# Recognition of ribosomal protein uL29 by an antibody Fv

The target was uL29 from Cyanobacteriota, a small protein of the large ribosomal subunit. Its site was a mostly helical surface on which acidic side chains lay among small hydrophobic patches, with lysines and arginines nearby.

Target sequence: MPMPKIADARALSDEELSQEIYAVKKELFELRLQQATRQLNQPHLIRLRKHKLAQLLTVESERKRGKSLSSTQTQKEE

Starting Fv: VH: QVQLVQSGAEVKKPGASVKVSCKAFGYTFTTYFIHWVRQAPGQGLEWVGWIFPFNGNTNYAQKFQGRVTMTRDTSISTAYMELSRLRSDDTAVYYCARTGFGSPALYIWGQGTMVTVSS VL: DIQMTQSPSSVSASVGDRVTIACRASESIDKRLNWYQQRPGKAPQLLIYAASELGSGVPSRFSGSGSGTDFTLTINSLQPEDFATYYCQQTYSRYRTFGGGTKLEIK

This is the structural model for those sequences.
Amino acid sequence: MPMPKIADARALSDEELSQEIYAVKKELFELRLQQATRQLNQPHLIRLRKHKLAQLLTVESERKRGKSLSSTQTQKEE
Amino acid sequence: QVQLVQSGAEVKKPGASVKVSCKAFGYTFTTYFIHWVRQAPGQGLEWVGWIFPFNGNTNYAQKFQGRVTMTRDTSISTAYMELSRLRSDDTAVYYCARTGFGSPALYIWGQGTMVTVSS
Amino acid sequence: DIQMTQSPSSVSASVGDRVTIACRASESIDKRLNWYQQRPGKAPQLLIYAASELGSGVPSRFSGSGSGTDFTLTINSLQPEDFATYYCQQTYSRYRTFGGGTKLEIK
């Protein structure tokens, strides 16, 4: 299965993106725990999940930068 | 093998409800959205809604608000769509489909469930 | 809801032909458009995502283009297995919508 491209993640809504990020972080935590206790049957999943999470976080950061620029232009103390 | 297997065909009378199941195999059920899409005989595709199995959050097409309920049981990796107050124009094949990982595109489709509503 | 209009509703073409199918959105959807192929009696299959990206295992004779409101699906060198109905879908809105479909018939 080829790795999905970041263009795919950029098509997510803000709602879908935030839900997916949280779910993937939780999954990754559980996979790491399984690895540490030698219960992980599919060790390549950690790498694949880390790669996708990086893509999702990149998209999230891009969207926050756009919102931050808007807020800065309205001149609020934060 | 990643696949979605749906429950069998249903014949219902107008006014009844139907609940279609969609069992997931071969992947982490909770981290992918499940969409429901229907197709009346000889017609195009119509989006019904999605459920995110991780938290059970749903989003329904406005046409179906108040008549559709999507649920899931994470212990058996199964999503459900229930449609109430059926009428003859609800006759369709109902598909469940899973998104790609971190994607809104519908990469994996179930085989479809025919729901026939007739008096 | 964002209305998706496909044209033509059907097209007949010969093996080897180049076919284009149009999809028009009622408002800008950036590149948040997918194309699906549905062969008779089968579930749909993802063909193109993000307007122009090929889905997994999709032959290179398929391509997608467009941004904003106007999108096209192109099939170069039409093959017999391409006899199917094609649907566009926008994912810009939280309320997804499909186009009405384009039936491709092989002469």

All structures here were modeled, and every verdict on binding is a prediction drawn from those models rather than a measurement. Numbering is sequential along each chain. Antibody residues carry the prefix VH or VL, and residues without a prefix belong to the target.

In the starting model, VH aromatic rings lay along the helix running from E15 to E27, while VL R94 and VL R96 formed salt bridges with E15 and E16, respectively. CDR-H3 reached from D8 across to K52. This Fv was the first working design, the best so far against which a change was made and judged.

## The CDR-H3 loop and its surroundings

Put simply, VH F101P was predicted to make the Fv stick far less tightly. The phenylalanine had rested against V24, R49 and K52, with its backbone hydrogen-bonded to K52. The variant could not be placed reliably on the target. Proline lacks the reach of an aromatic ring and restricts the backbone, and either property could have mattered.

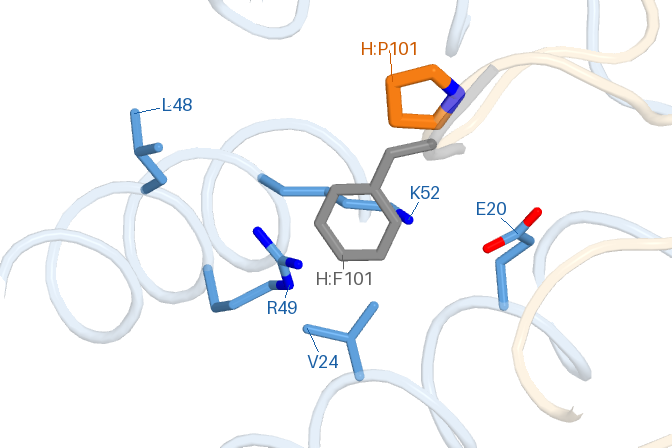
VH F101P is shown with the old side chain in gray, the new one in orange, and target residues including V24, R49 and K52 in blue. These views use one predicted model apiece and draw its polar contacts as dashes; a bond that most other predictions lack is treated as absent in the text.

Judged against the working design, the VH P104L/VL Y49R variant had a much looser predicted hold. VH P104 had contacted A11 and L12, and VL Y49 had lain against D8. An arginine near D8 might seem attractive, but no dependable complex emerged. Leucine may have been too bulky for the proline's place, although the effects of the two changes could not be separated.

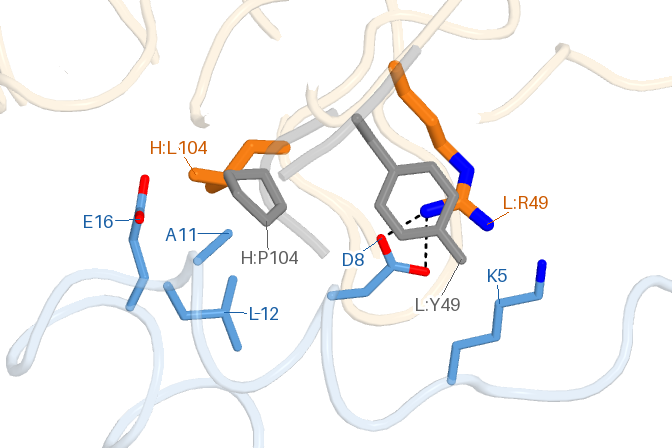
VH P104L/VL Y49R is shown with target K5, D8, A11, L12 and E16.

With VH G102F, computed binding deteriorated sharply from that of the working design. The glycine had only grazed D8, A9, L12, E20, K52 and L56, and its replacement left the binding geometry uncertain. Faint contacts with such a spread of neighbors probably signaled a tight space, with no room for a phenyl ring.

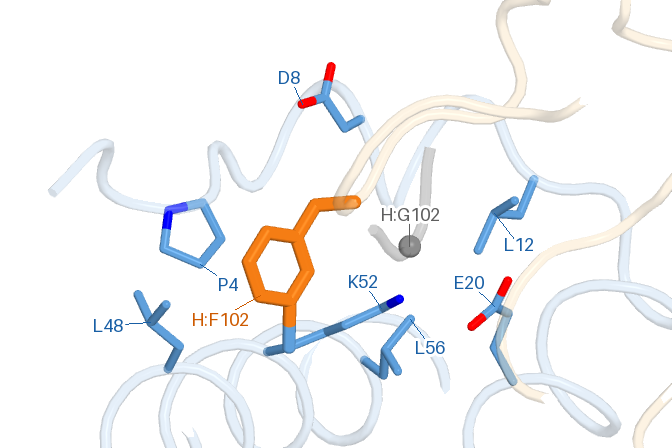
VH G102F appears among target residues including D8, L12, E20, K52 and L56.

In the case of VH F33R/VH P104M, predicted binding suffered badly. VH F33 had covered E16 and Q19, while VH P104 had met A11 and L12. Arginine could in principle pair with E16, but the model offered no trustworthy arrangement. Exchanging compact rings for long, flexible chains may have cost more in fit than charge could repay.

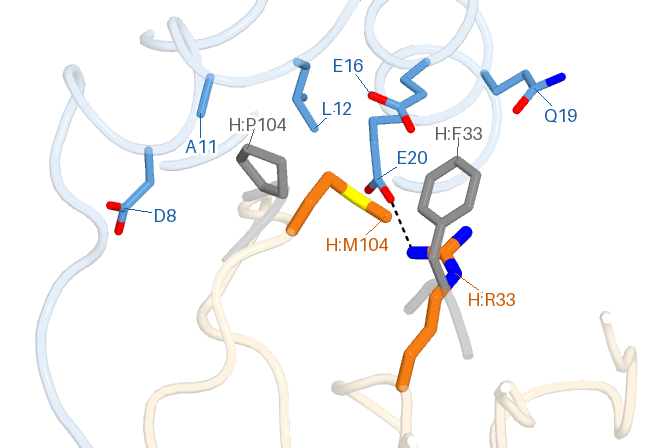
VH F33R/VH P104M is shown near target A11, L12, E16 and Q19.

VH F101G, in short, was expected to make the Fv bind much more weakly. It removed the ring that had lain on V24, R49 and K52, and no convincing placement remained. Glycine can still form backbone hydrogen bonds, so this result and the earlier proline together suggested that the side chain itself was important.

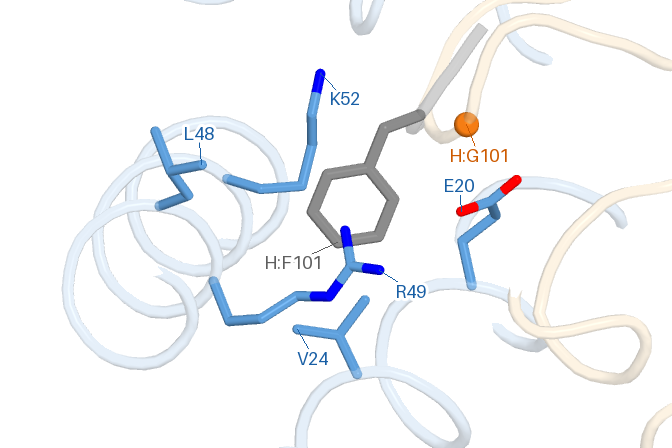
VH F101G is shown beside target V24, L48, R49 and K52.

Compared with the working design, VH P104A/VH A105G had a firmer modeled hold. VH A104 kept the contacts with A11 and L12, while VH G105 gave up a marginal touch on D8. Elsewhere, VL R32 gained a salt bridge with D14, a hydrogen bond to the L12 backbone and packing against R63, although VH S103 and VH Y107 lost their hydrogen bonds to D8. A smaller, more pliant loop may have let VL settle closer. Both changes were carried forward into the working design.

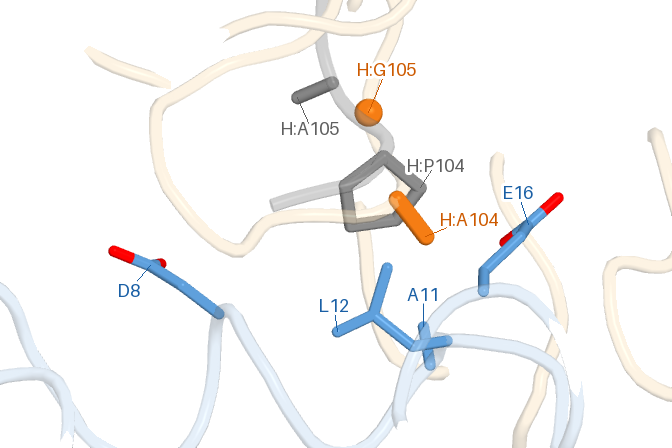
VH P104A/VH A105G is shown with target D8, A11, L12 and E16.

With VH F101G/VL E53I, predicted binding fell far below that of the new working design. The changes removed the ring over V24, R49 and K52 and replaced a glutamate that now lay against A7. The complex could not be modeled with confidence. Since VH F101G had already been damaging alone, little could be learned about the isoleucine.

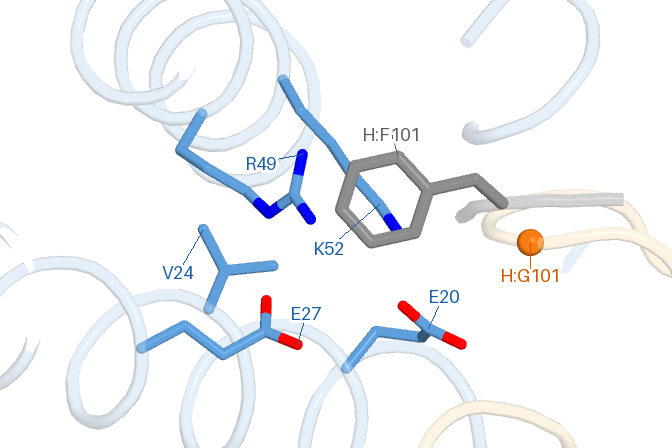
VH F101G appears with target E20, V24, E27, R49 and K52.

## Along the glutamate-rich helix

As for VH N57K, computed binding was essentially unaffected. The asparagine's hydrogen bond to Q19 gave way to lysine packing on E15 and Q19, with a salt bridge to E15. Farther off, VL A50 gained contact with A7, but VL T91 lost a backbone hydrogen bond to S13 and VL R32 lost its packing against R63. Gains and losses apparently balanced, and the change was not kept.

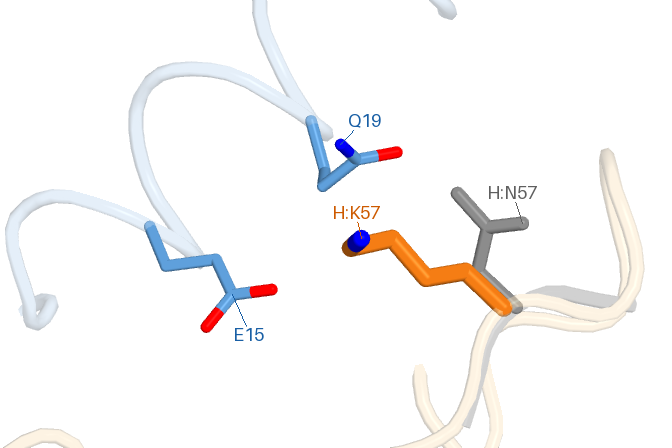
VH N57K is shown beside target E15 and Q19.

Put plainly, VH F33Y/VL E53D was predicted to make the Fv adhere far less tightly. The tyrosine retained the phenylalanine's contacts with E16 and E20 but not Q19, and the shorter aspartate scarcely reached A7. Hydrogen bonds disappeared between VH W50 and E16, VH N55 and Q19, and the VH F101 backbone and K52. New ones from CDR-H3 to D8 and A9 evidently did not compensate. The added hydroxyl may have shifted VH along the helix, though the aspartate could also have contributed.

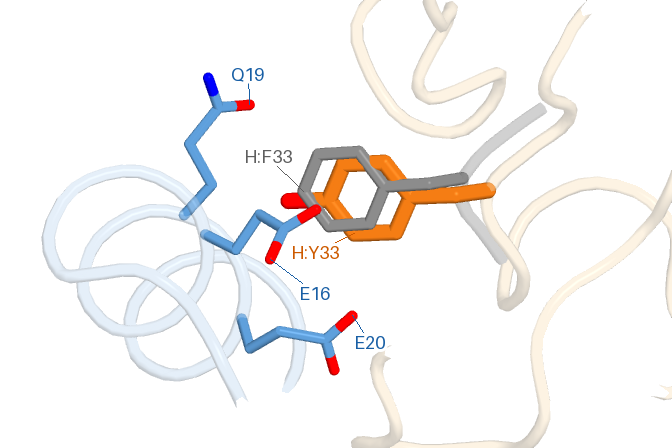
VH F33Y is shown against target E16, Q19 and E20.

Set against the working design, VH F33L/VL R94K had a far looser computed grip. VH F33 had spanned E16, Q19 and E20, and VL R94 had paired with E15. Although hydrophobicity and charge were conserved, the variant found no reliable position. The flat shape of the ring, of the guanidinium group, or of both may have been needed.

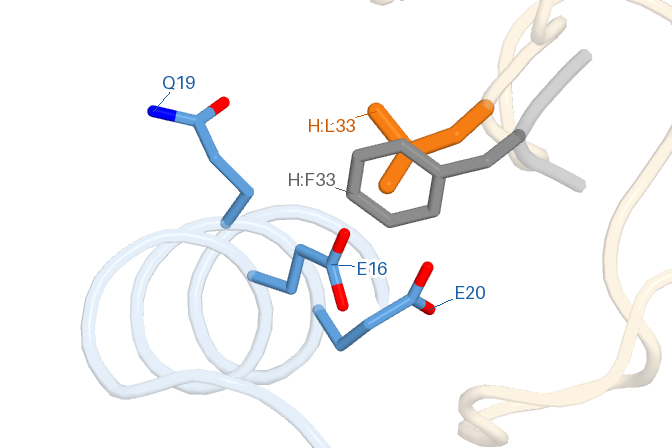
VH F33L is shown against target E16, Q19 and E20.

With VH T31I/VL T91V, predicted binding held about steady. VH T31 had only skimmed E20 and E27, whereas isoleucine packed against A23, E27 and R49. Valine, which has no hydroxyl, lost the hydrogen bond from VL T91 to the A11 backbone, and the main-chain link to S13 went too. Hydrogen bonds to D8 and a salt bridge from VL E53 to K5 appeared, while VH F33 and VH A104 lost some packing. The exchange seemed even, and the working design stayed as it was.

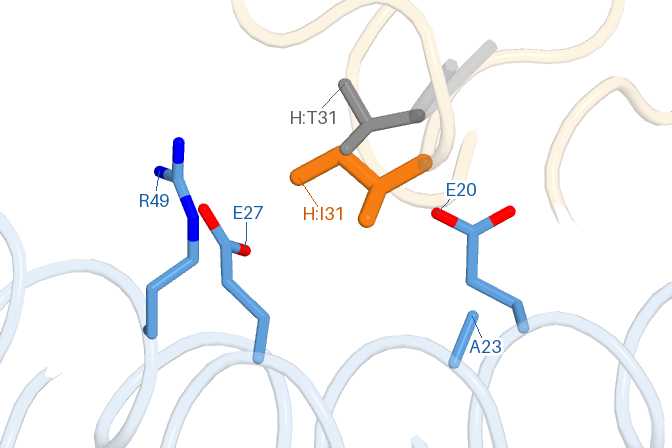
VH T31I is shown with target E20, A23, E27 and R49.

In the case of VH F33D/VH F54Y, modeled binding suffered severely. VH F33 had lain on E16, Q19 and E20, and VH F54 on Y22, A23 and K26. No credible bound structure was obtained. Aspartate would both remove a ring and bring negative charge toward the glutamates, which made it the likelier cause, but the tyrosine was never tested alone.

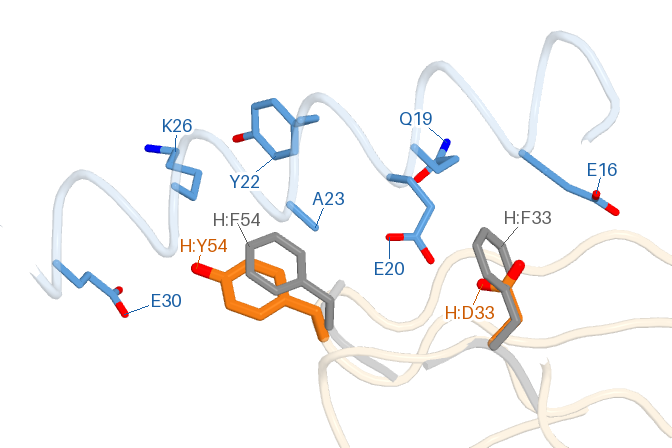
VH F33D/VH F54Y is laid onto the earlier design's pose, near target E16, Q19, E20, Y22, A23 and K26.

## The patch around target A7 and A11, and the opposite rim

Simply stated, VH A104I/VL R94K was expected to make the Fv stick much less tightly. The alanine had fitted against A11 and L12, and the arginine had bridged to E15. Where the variant would sit remained unclear. Crowding at VH position 104 would agree with the earlier leucine and methionine designs, but VL R94K had also appeared in another weak design, so the cause stayed open.

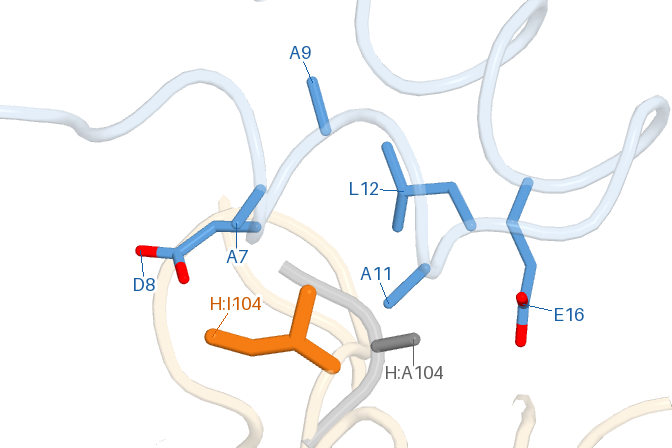
VH A104I appears among target residues including D8, A11 and L12.

Judged against the working design, VL A50L had a firmer predicted hold. Alanine had hardly reached A7 and A11, whereas leucine packed against both and against R10. The hydrogen bond to K52 moved from the backbone of VH F101 to that of VH G102, while VH W50 lost its bond to E16 and VL R32 its packing on R63. The larger nonpolar side chain probably filled a gap above the target's small alanines. This single change joined the working design.

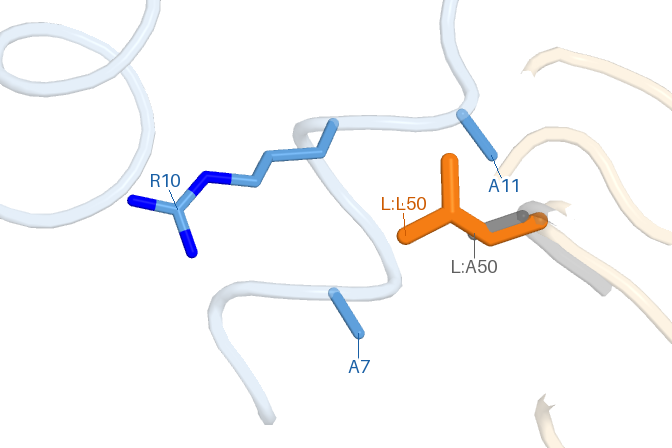
VL A50L is shown with target A7, R10 and A11.

With VH F29S/VL Y49I, computed binding improved over the working design. VH F29 had made no lasting target contact, but serine hydrogen-bonded to E27. At the other end of the site, the framework residue VL Y49 had contacted A7 and D8 and hydrogen-bonded to D8; isoleucine instead lay against D8 and A11. VH W50 regained its bond to E16, VH T31 met A23 and VH F52 met E20, while VH F33 lost Q19 and VH G102 lost its bond to K52. Either change might have driven the gain, and both were kept.

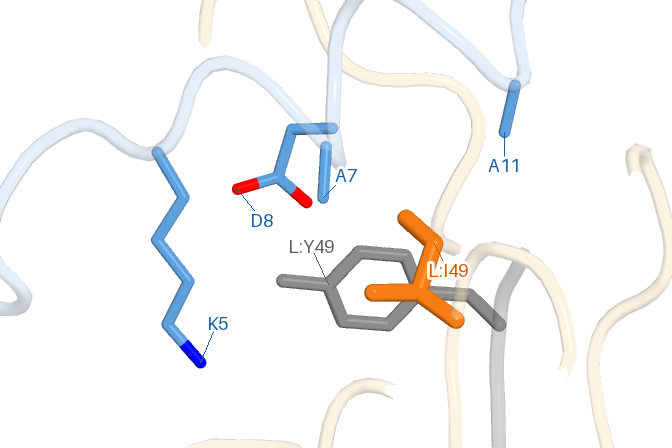
VL Y49I is shown with target K5, A7, D8 and A11.

## The surface around target A23 and V24

As for VH F52N/VH F101E, predicted binding suffered greatly. VH F52 had covered Q19, E20 and A23, whereas asparagine offered only a hydrogen bond to Q19. Glutamate formed a salt bridge with R49 and preserved the backbone bond to K52 that VH F101 again made in the working design, but it lost the ring's packing on V24, R49 and K52. Hydrogen bonds from VH N57 to Q19 and VH S103 to D8 also vanished. Matched polar groups apparently could not replace the aromatic surface, and the changes were dropped.

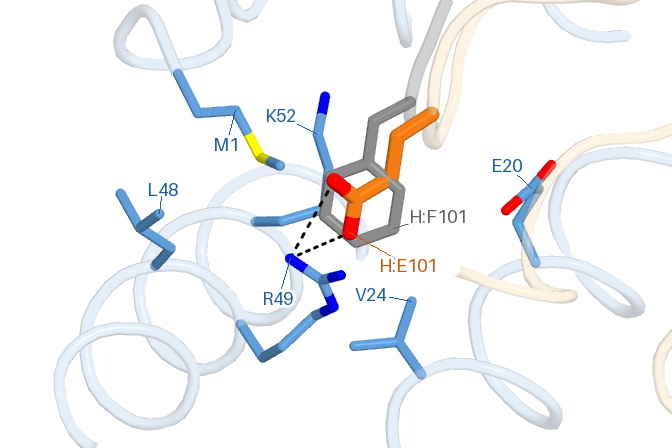
VH F101E is shown near target E20, V24, L48, R49 and K52.

## The interface as a whole

The best design combined VH F29S/VH P104A/VH A105G with VL Y49I/VL A50L. It was predicted to bind far better than the starting Fv, and its interface was modeled with confidence.

Final Fv: VH: QVQLVQSGAEVKKPGASVKVSCKAFGYTSTTYFIHWVRQAPGQGLEWVGWIFPFNGNTNYAQKFQGRVTMTRDTSISTAYMELSRLRSDDTAVYYCARTGFGSAGLYIWGQGTMVTVSS VL: DIQMTQSPSSVSASVGDRVTIACRASESIDKRLNWYQQRPGKAPQLLIILASELGSGVPSRFSGSGSGTDFTLTINSLQPEDFATYYCQQTYSRYRTFGGGTKLEIK

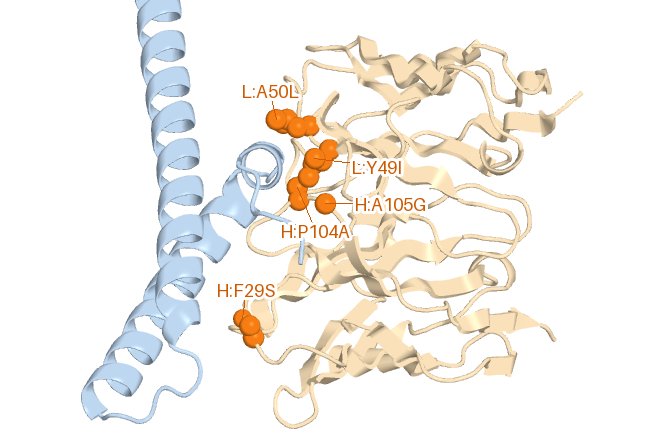
The whole final complex is shown with the target in pale blue, the Fv in pale orange, and side chains that differ from the start as orange spheres.

For this target, the predictions favored an aromatic center: VH F101 over V24, R49 and K52, with VH F33, VH W50, VH F52 and VH F54 along the acidic helix. The evidence was clearest for VH F101, which was replaced on its own. Every design that altered VH F33 also fared poorly, though each carried a second change. Polar partners surrounded these rings, with VL R32, VL R94 and VL R96 facing D14, E15 and E16, VH N55 and VH N57 bonding to Q19, and VH S29 to E27.

The models also favored small residues where CDR-H3 approached the target, namely VH G102 and the pair VH A104 and VH G105. Over the patch around A7 and A11 they preferred aliphatic bulk, clearly at VL L50 and possibly at VL I49. They argued against large side chains at VH position 102 and probably 104, and against giving up an aromatic ring for a charged or polar group, even when the target offered that group a partner.